Q: What is the target?

A: A winged helix-turn-helix domain-containing protein, or possibly one domain of it.

Q: Take this target sequence: MEFIKPRRKITYKERIQQIGELLNKYGEVSQIDLFKKWQITPHYIRTLLLYAKQVYTYAEYDEENGVLYIPERKQKGEASNE

The starting antibody Fv, with heavy (HC) and light (LC) chains each numbered sequentially, is: VH: QVQLKESGPGLVAPSQSLSITCTVSGFSLTTYGVNWVRQPPGKGLEWLGMIRKKGKEYYNSALKSRLSISKDNSKSQVFLKMNSLHTDDTARYYCARMVNLLLDYWGQGTTLTVSS VL: DIQMTQSPASLSASVGETVTITCRASGNIDKYLAWYQQKQGKSPQLLVYYGTALKDGVPSRFSGSGSGTQYSLKINSLQPEDFGSYYCQHLDKRTATFGGGTKLEIK

Predicted complex (target, then binder):
């Protein structure tokens, strides 16, 4: 006897859509937040974030912070990088 | 291929200033920040400061008055300067690349001895 | 600034034993934590990030755990090559605070 199979996996397209929702809601989405949310490898998360950047062309990716963000909204937050 | 290499004077007298250069290859200083970390003989790691990809500098608050970090993106170099040296500044000095807030690649370090 | 208190400062263990190193933050860091390994005479190397994620190539006998202010690094079936020092680090945009380190000696 096996336990019931887990619910269906989140598809690649669904992950890109969820990234877009977080990006638009908060102005940014970080690798560590997605790691906490999805428990998938950070390498794969980075791949997803870089692809999401191509889909959401208003966004940029910050390698230092591991964050996909919207620059216009980040300009008000540049003082917070202090 | 990512590499960082520190170079410095090796031996410096007390009260003088230190200048160490971190030369990087395999990545751009316009994309990644660099951190400075030191380690006194037989002791632990002490973070000194960082310079972010856009040039913002942050320092260990205990050492801030004596430290200056700068860079030249076109030469792929990051500079650490420390004033008013004393023997307690004797340590191995490392530079390390910052990715995802992590220090993923480190240089081999260079030893500074502060002695009369 | 967040302070990182690491314990023990030194530890002796035999090959095959399991050891645990702990790191306590002075405030909630919510998995913004990495572990580094430093073998004698070498530069530190990233081992674990985000509290629990192993860097590629790190043996599965290493595991990171914890949340909030309390974090641990566990090494199962200790091997001779695990000898060295271990450091935790708070991940932050403005600082990179290290714990005091744990020197692991193999008997």

Where is the site?

A: It has two parts. HC loops surround the target's acidic Asp62, Glu63 and Glu64, while the LC covers a helical patch containing Gln31, Ile32, Phe35, Lys36 and Pro42. All structures and binding outcomes here are computed, not measured.

Q: Is the HC Lys54Thr/Tyr58Leu variant a tighter or looser binder than the start?

A: Neither, by prediction. Position 54 in CDR-H2 has no steady contact with either side chain. Leu58 gives up the tyrosine's packing on target Asn81 and Glu82, suggesting that this grip on the tail matters little. The start remains the working design.

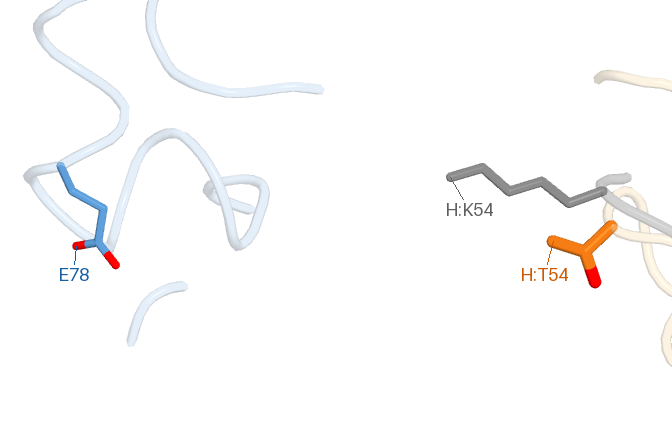
HC Lys54Thr near target Glu78, with the old side chain gray, the new one orange and target residues blue. Only one of the repeated predictions is pictured each time, with dashes for its possible hydrogen bonds; the description keeps to bonds found in a majority of the models.

Q: Is LC Tyr32Leu/Tyr50Ile an improvement?

A: No, a predicted step backward. Leu32 in CDR-L1 still rests on target Ile32. In CDR-L2, Ile50 keeps target Ile32 and Phe35 but loses the tyrosine's hydrogen bond to Gln31 and its packing on Gln31 and Pro42. That is a plausible cause, though the two replacements are not separated.

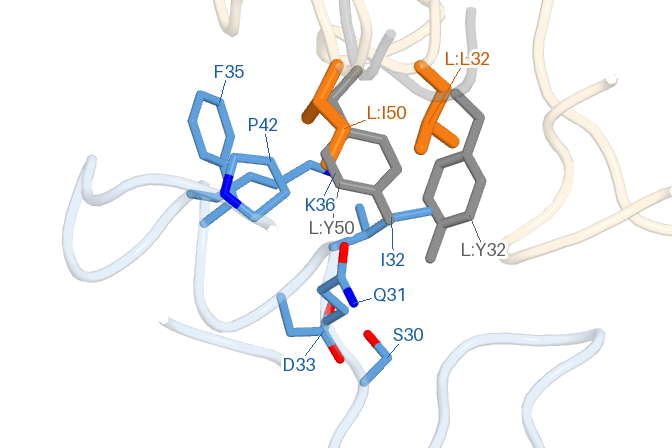
LC Tyr32Leu/Tyr50Ile beside target Gln31, Ile32, Phe35 and Pro42.

Q: After HC Lys56Thr/LC Thr52Ser, is binding more or less avid?

A: More avid, the model says, and this becomes the working design. HC Lys56 lies against target Glu82, whereas threonine only brushes Glu78 and Glu82. LC position 52 grazes target Phe35 before and after. These contacts explain no gain, and neither replacement can be credited alone.

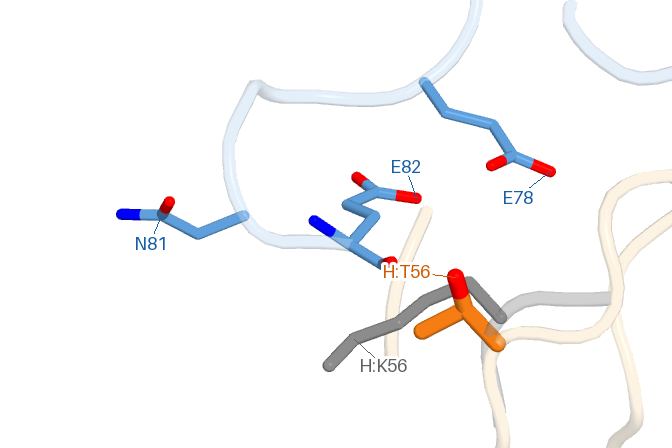
HC Lys56Thr near target Glu78, Asn81 and Glu82.

Q: Is LC Lys31Asn a gain or a loss?

A: A predicted gain, and it is carried forward. Both side chains pack against target Lys36 from CDR-L1. The neutral asparagine probably helps by removing repulsion between two positive charges.

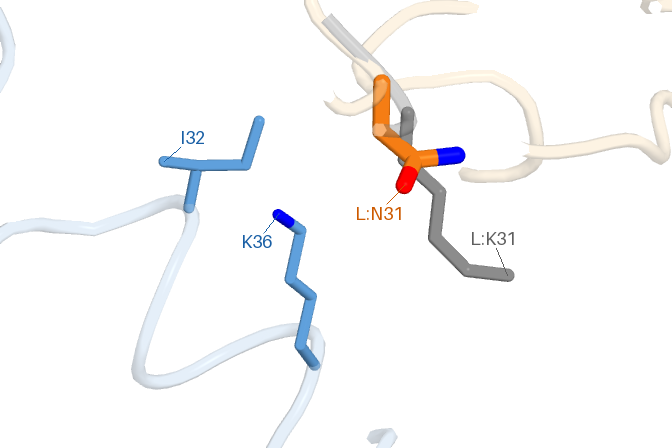
LC Lys31Asn beside target Ile32 and Lys36.

Q: What does LC Tyr50Met do to predicted binding?

A: Decline. Methionine covers target Gln31, Ile32, Phe35 and Pro42 as tyrosine does, but loses the hydrogen bond to Gln31. A backbone hydrogen bond between LC Asp30 and target Lys36 also disappears. Flexible hydrophobic bulk seems a poor substitute for a rigid ring with a hydroxyl, so tyrosine stays.

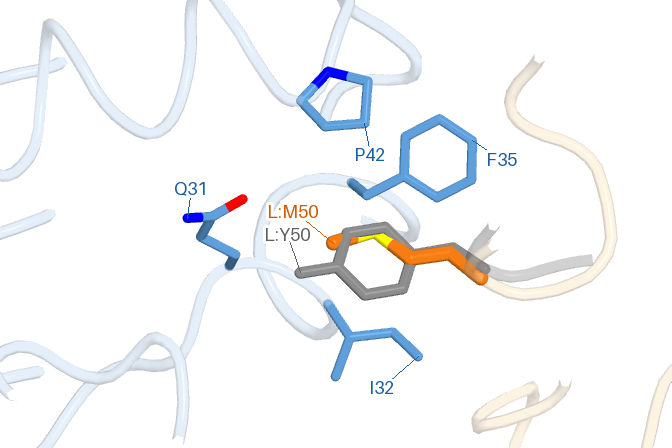
LC Tyr50Met against target Gln31, Ile32, Phe35 and Pro42.

Q: Which binds more strongly, LC Lys93Arg or the working design?

A: The variant is predicted stronger and takes over. In CDR-L3, lysine simply packs on target Asn65. Arginine keeps that contact and adds a salt bridge to Glu28 and a hydrogen bond to the Lys76 backbone. Its broad guanidinium group can serve several partners, apparently outweighing the loss of LC Asp30's bond to target Lys36.

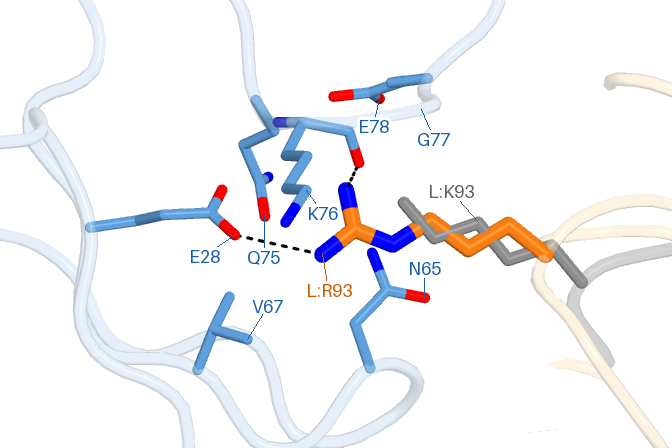
LC Lys93Arg among target Glu28, Asn65 and Lys76.

Q: Is HC Val99Ala/LC Asn31Gly tighter or looser?

A: Neither; computed affinity is about level, and the working design stands. HC position 99 in CDR-H3 only skims target Glu63 and Glu64 either way. LC Gly31 loses most of its contact with target Lys36, while LC Asp30 regains its backbone bond there, perhaps compensating.

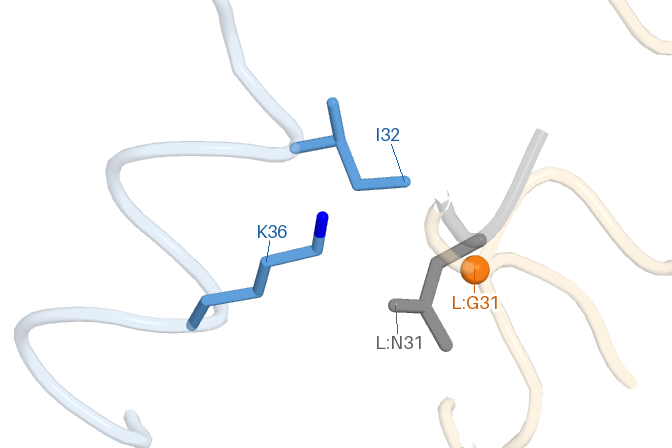
LC Asn31Gly near target Ile32 and Lys36.

Q: Does HC Tyr32Arg/LC Ser52Ile improve matters?

A: No, it is a large predicted step backward. HC Arg32 in CDR-H1 keeps the tyrosine's packing on target Glu63 and adds a salt bridge, but sits close to the like-charged target Arg46. HC Thr31 also loses Glu63. LC Ile52 now presses on target Phe35. Repulsion or crowding could be responsible; extra contacts do not guarantee a gain.

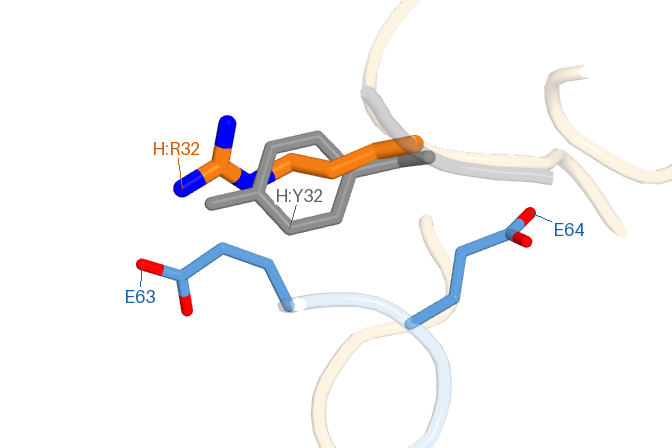
HC Tyr32Arg beside target Glu63 and Glu64.

Q: After HC Asn100Ser/LC Tyr50Asn, is binding more or less avid?

A: Much less avid, as modelled. HC Ser100 preserves the backbone-to-backbone hydrogen bonds with target Glu63 and Glu64. LC Asn50 still hydrogen-bonds to target Gln31 but no longer packs on it or Pro42. Taken with methionine, this suggests position 50 needs both coverage and a polar tip, although the HC replacement may contribute.

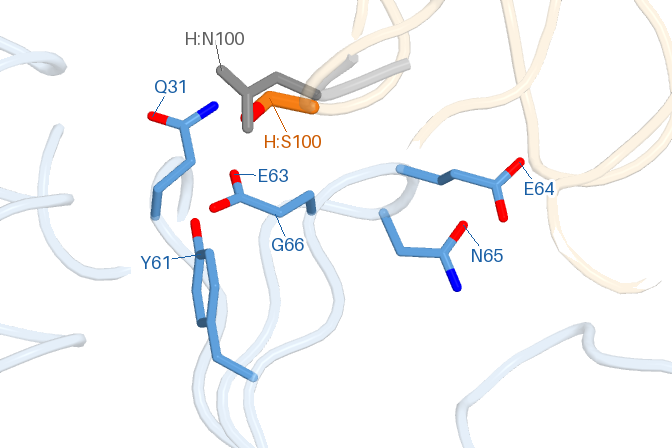
HC Asn100Ser beside target Glu63, Glu64 and Asn65.

Q: Is LC Ala53Val/Arg93Ser a gain or a loss?

A: A large predicted loss, and the variant cannot be placed reliably on the target. Serine is too short and uncharged to reproduce arginine's links to target Glu28 and Lys76. Valine might crowd target Phe35 and Pro42, where CDR-L2's alanine nestles. Without a trustworthy structure, both explanations are conjecture.

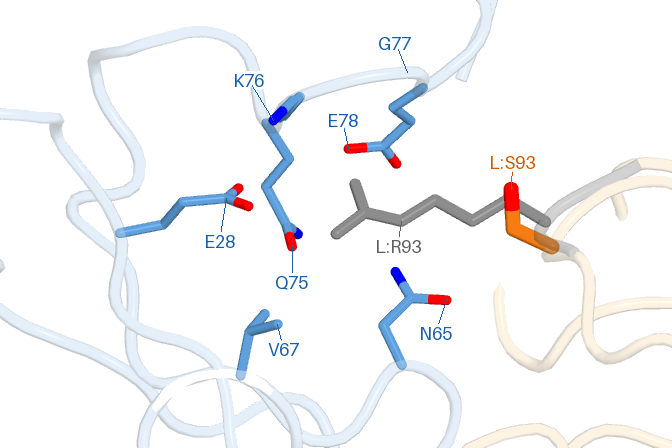
LC Arg93Ser, overlaid on the earlier design's pose, near target Glu28, Asn65 and Lys76.

Q: Briefly, what is the consequence of HC Arg52Gly/LC Tyr50Phe?

A: Steep predicted decline, again with no dependable binding geometry. Glycine removes the CDR-H2 side chain that forms a salt bridge with target Glu64 and a hydrogen bond with Asn65. Phenylalanine lacks the hydroxyl for target Gln31. Both halves of the interface lose polar groups, so the blame cannot be divided.

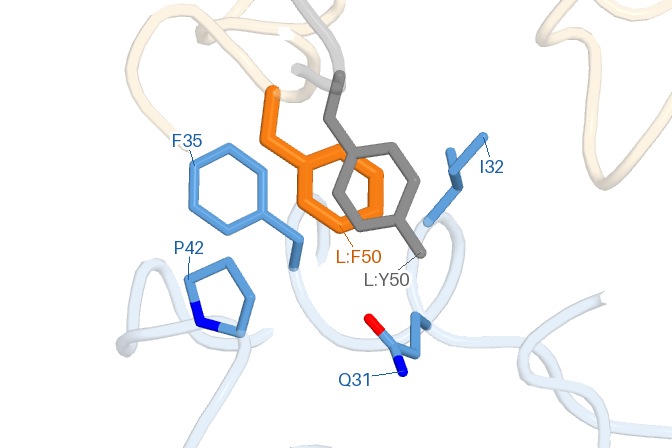
LC Tyr50Phe with target Gln31, Ile32, Phe35 and Pro42.

Q: How does HC Val99Ala alone rank against the working design?

A: They are predicted equivalent, so valine stays. Both residues make only glancing contact with target Glu63 and Glu64. This also suggests that LC Asn31Gly, its earlier partner, is roughly neutral.

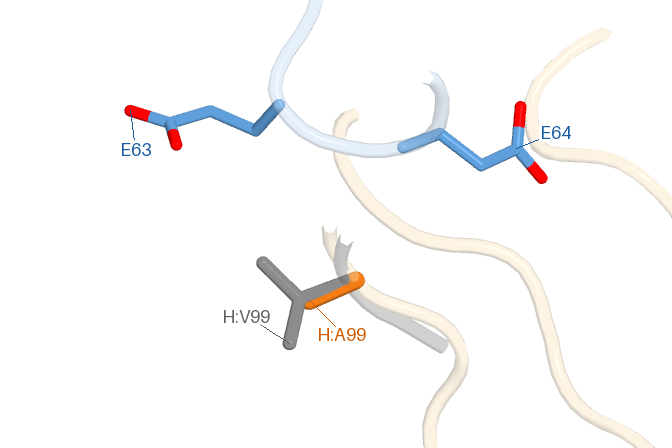
HC Val99Ala near target Glu63 and Glu64.

Q: Is LC Lys55Gln tighter or looser?

A: Neither, in the model, and it is not adopted here. Neither side chain at this CDR-L2 position holds a steady target contact, so removing the charge probably matters little.

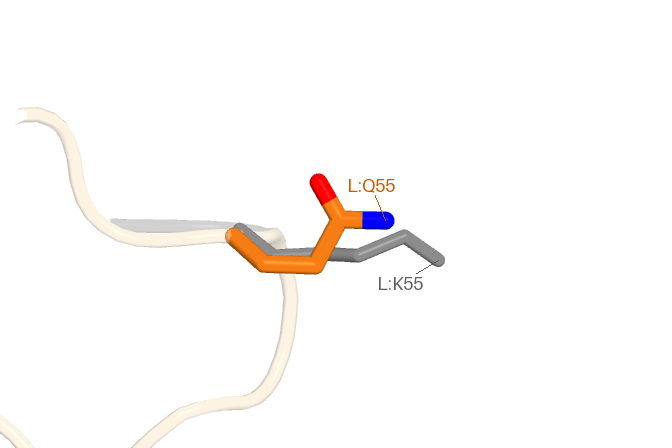
LC Lys55Gln, with no target residue close enough to draw.

Q: Is LC Asn31Ser an improvement?

A: No, roughly equal by prediction, so asparagine remains. Serine just brushes target Ile32 and Lys36 instead of packing on Lys36, and LC Asp30's backbone bond returns. With asparagine, glycine and serine performing alike, the earlier gain probably comes from shedding the lysine.

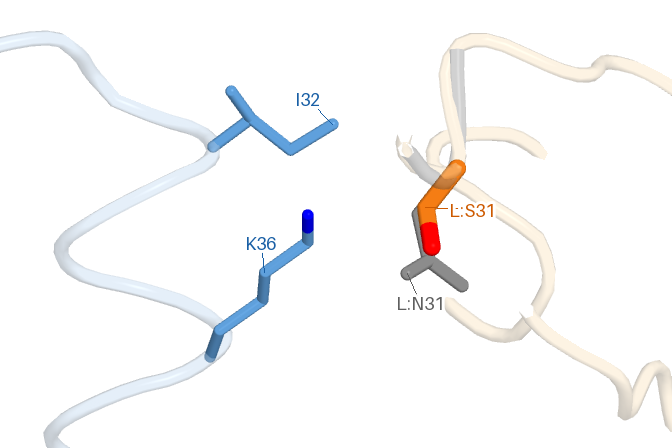
LC Asn31Ser near target Ile32 and Lys36.

Q: After LC Tyr32Arg/Lys55Gln, is binding more or less avid?

A: More avid, by prediction, and both are kept. LC Arg32 packs on target Ile32 as tyrosine does, while LC Gln55 still has no steady contact. Since Lys55Gln alone is neutral, the arginine is the likely source. Its long aliphatic stem can lie against isoleucine, but no new contact explains the gain.

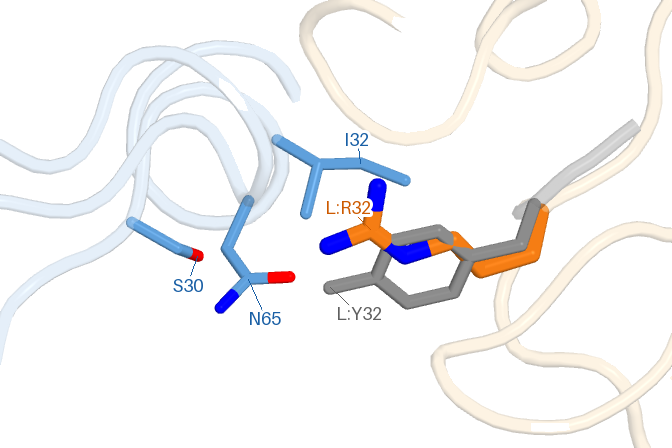
LC Tyr32Arg beside target Ser30, Ile32 and Asn65.

Q: Which design is best overall?

A: That one, with HC Lys56Thr and LC Lys31Asn/Tyr32Arg/Thr52Ser/Lys55Gln/Lys93Arg. It is predicted to bind far better than the start, with a confidently modelled interface. Its sequence is: VH: QVQLKESGPGLVAPSQSLSITCTVSGFSLTTYGVNWVRQPPGKGLEWLGMIRKKGTEYYNSALKSRLSISKDNSKSQVFLKMNSLHTDDTARYYCARMVNLLLDYWGQGTTLTVSS VL: DIQMTQSPASLSASVGETVTITCRASGNIDNRLAWYQQKQGKSPQLLVYYGSALQDGVPSRFSGSGSGTQYSLKINSLQPEDFGSYYCQHLDRRTATFGGGTKLEIK

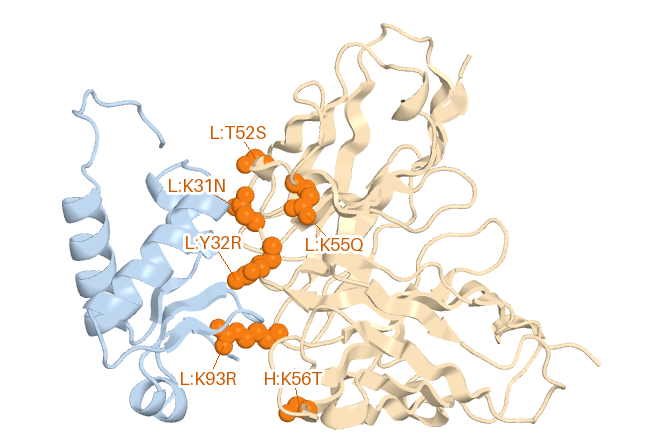
The final complex, with the target pale blue, the binder pale orange and side chains that differ from the start as orange spheres.

Q: What does this target want from a binder?

A: At the acidic loop, the predictions favor keeping HC Arg52 and Lys53, which pair with target Glu64 and Asp62, along with the backbone hydrogen bonds from HC Gly33, Asn100 and Leu101. They also favor arginine at LC 93 to reach target Glu28.

On the helical patch, they favor LC Tyr50, which combines a ring with a hydrogen bond to target Gln31. LC 31 does best with a small neutral residue beside target Lys36, and LC 32 apparently with arginine over target Ile32. HC 99 and LC 55 tolerate the replacements tried.

The predictions argue against replacing LC Tyr50 or putting lysine beside target Lys36. Less certainly, because the evidence comes from paired replacements, they discourage shortening HC Arg52 or LC Arg93, placing positive charge near target Arg46, and enlarging LC 52 or 53 against target Phe35.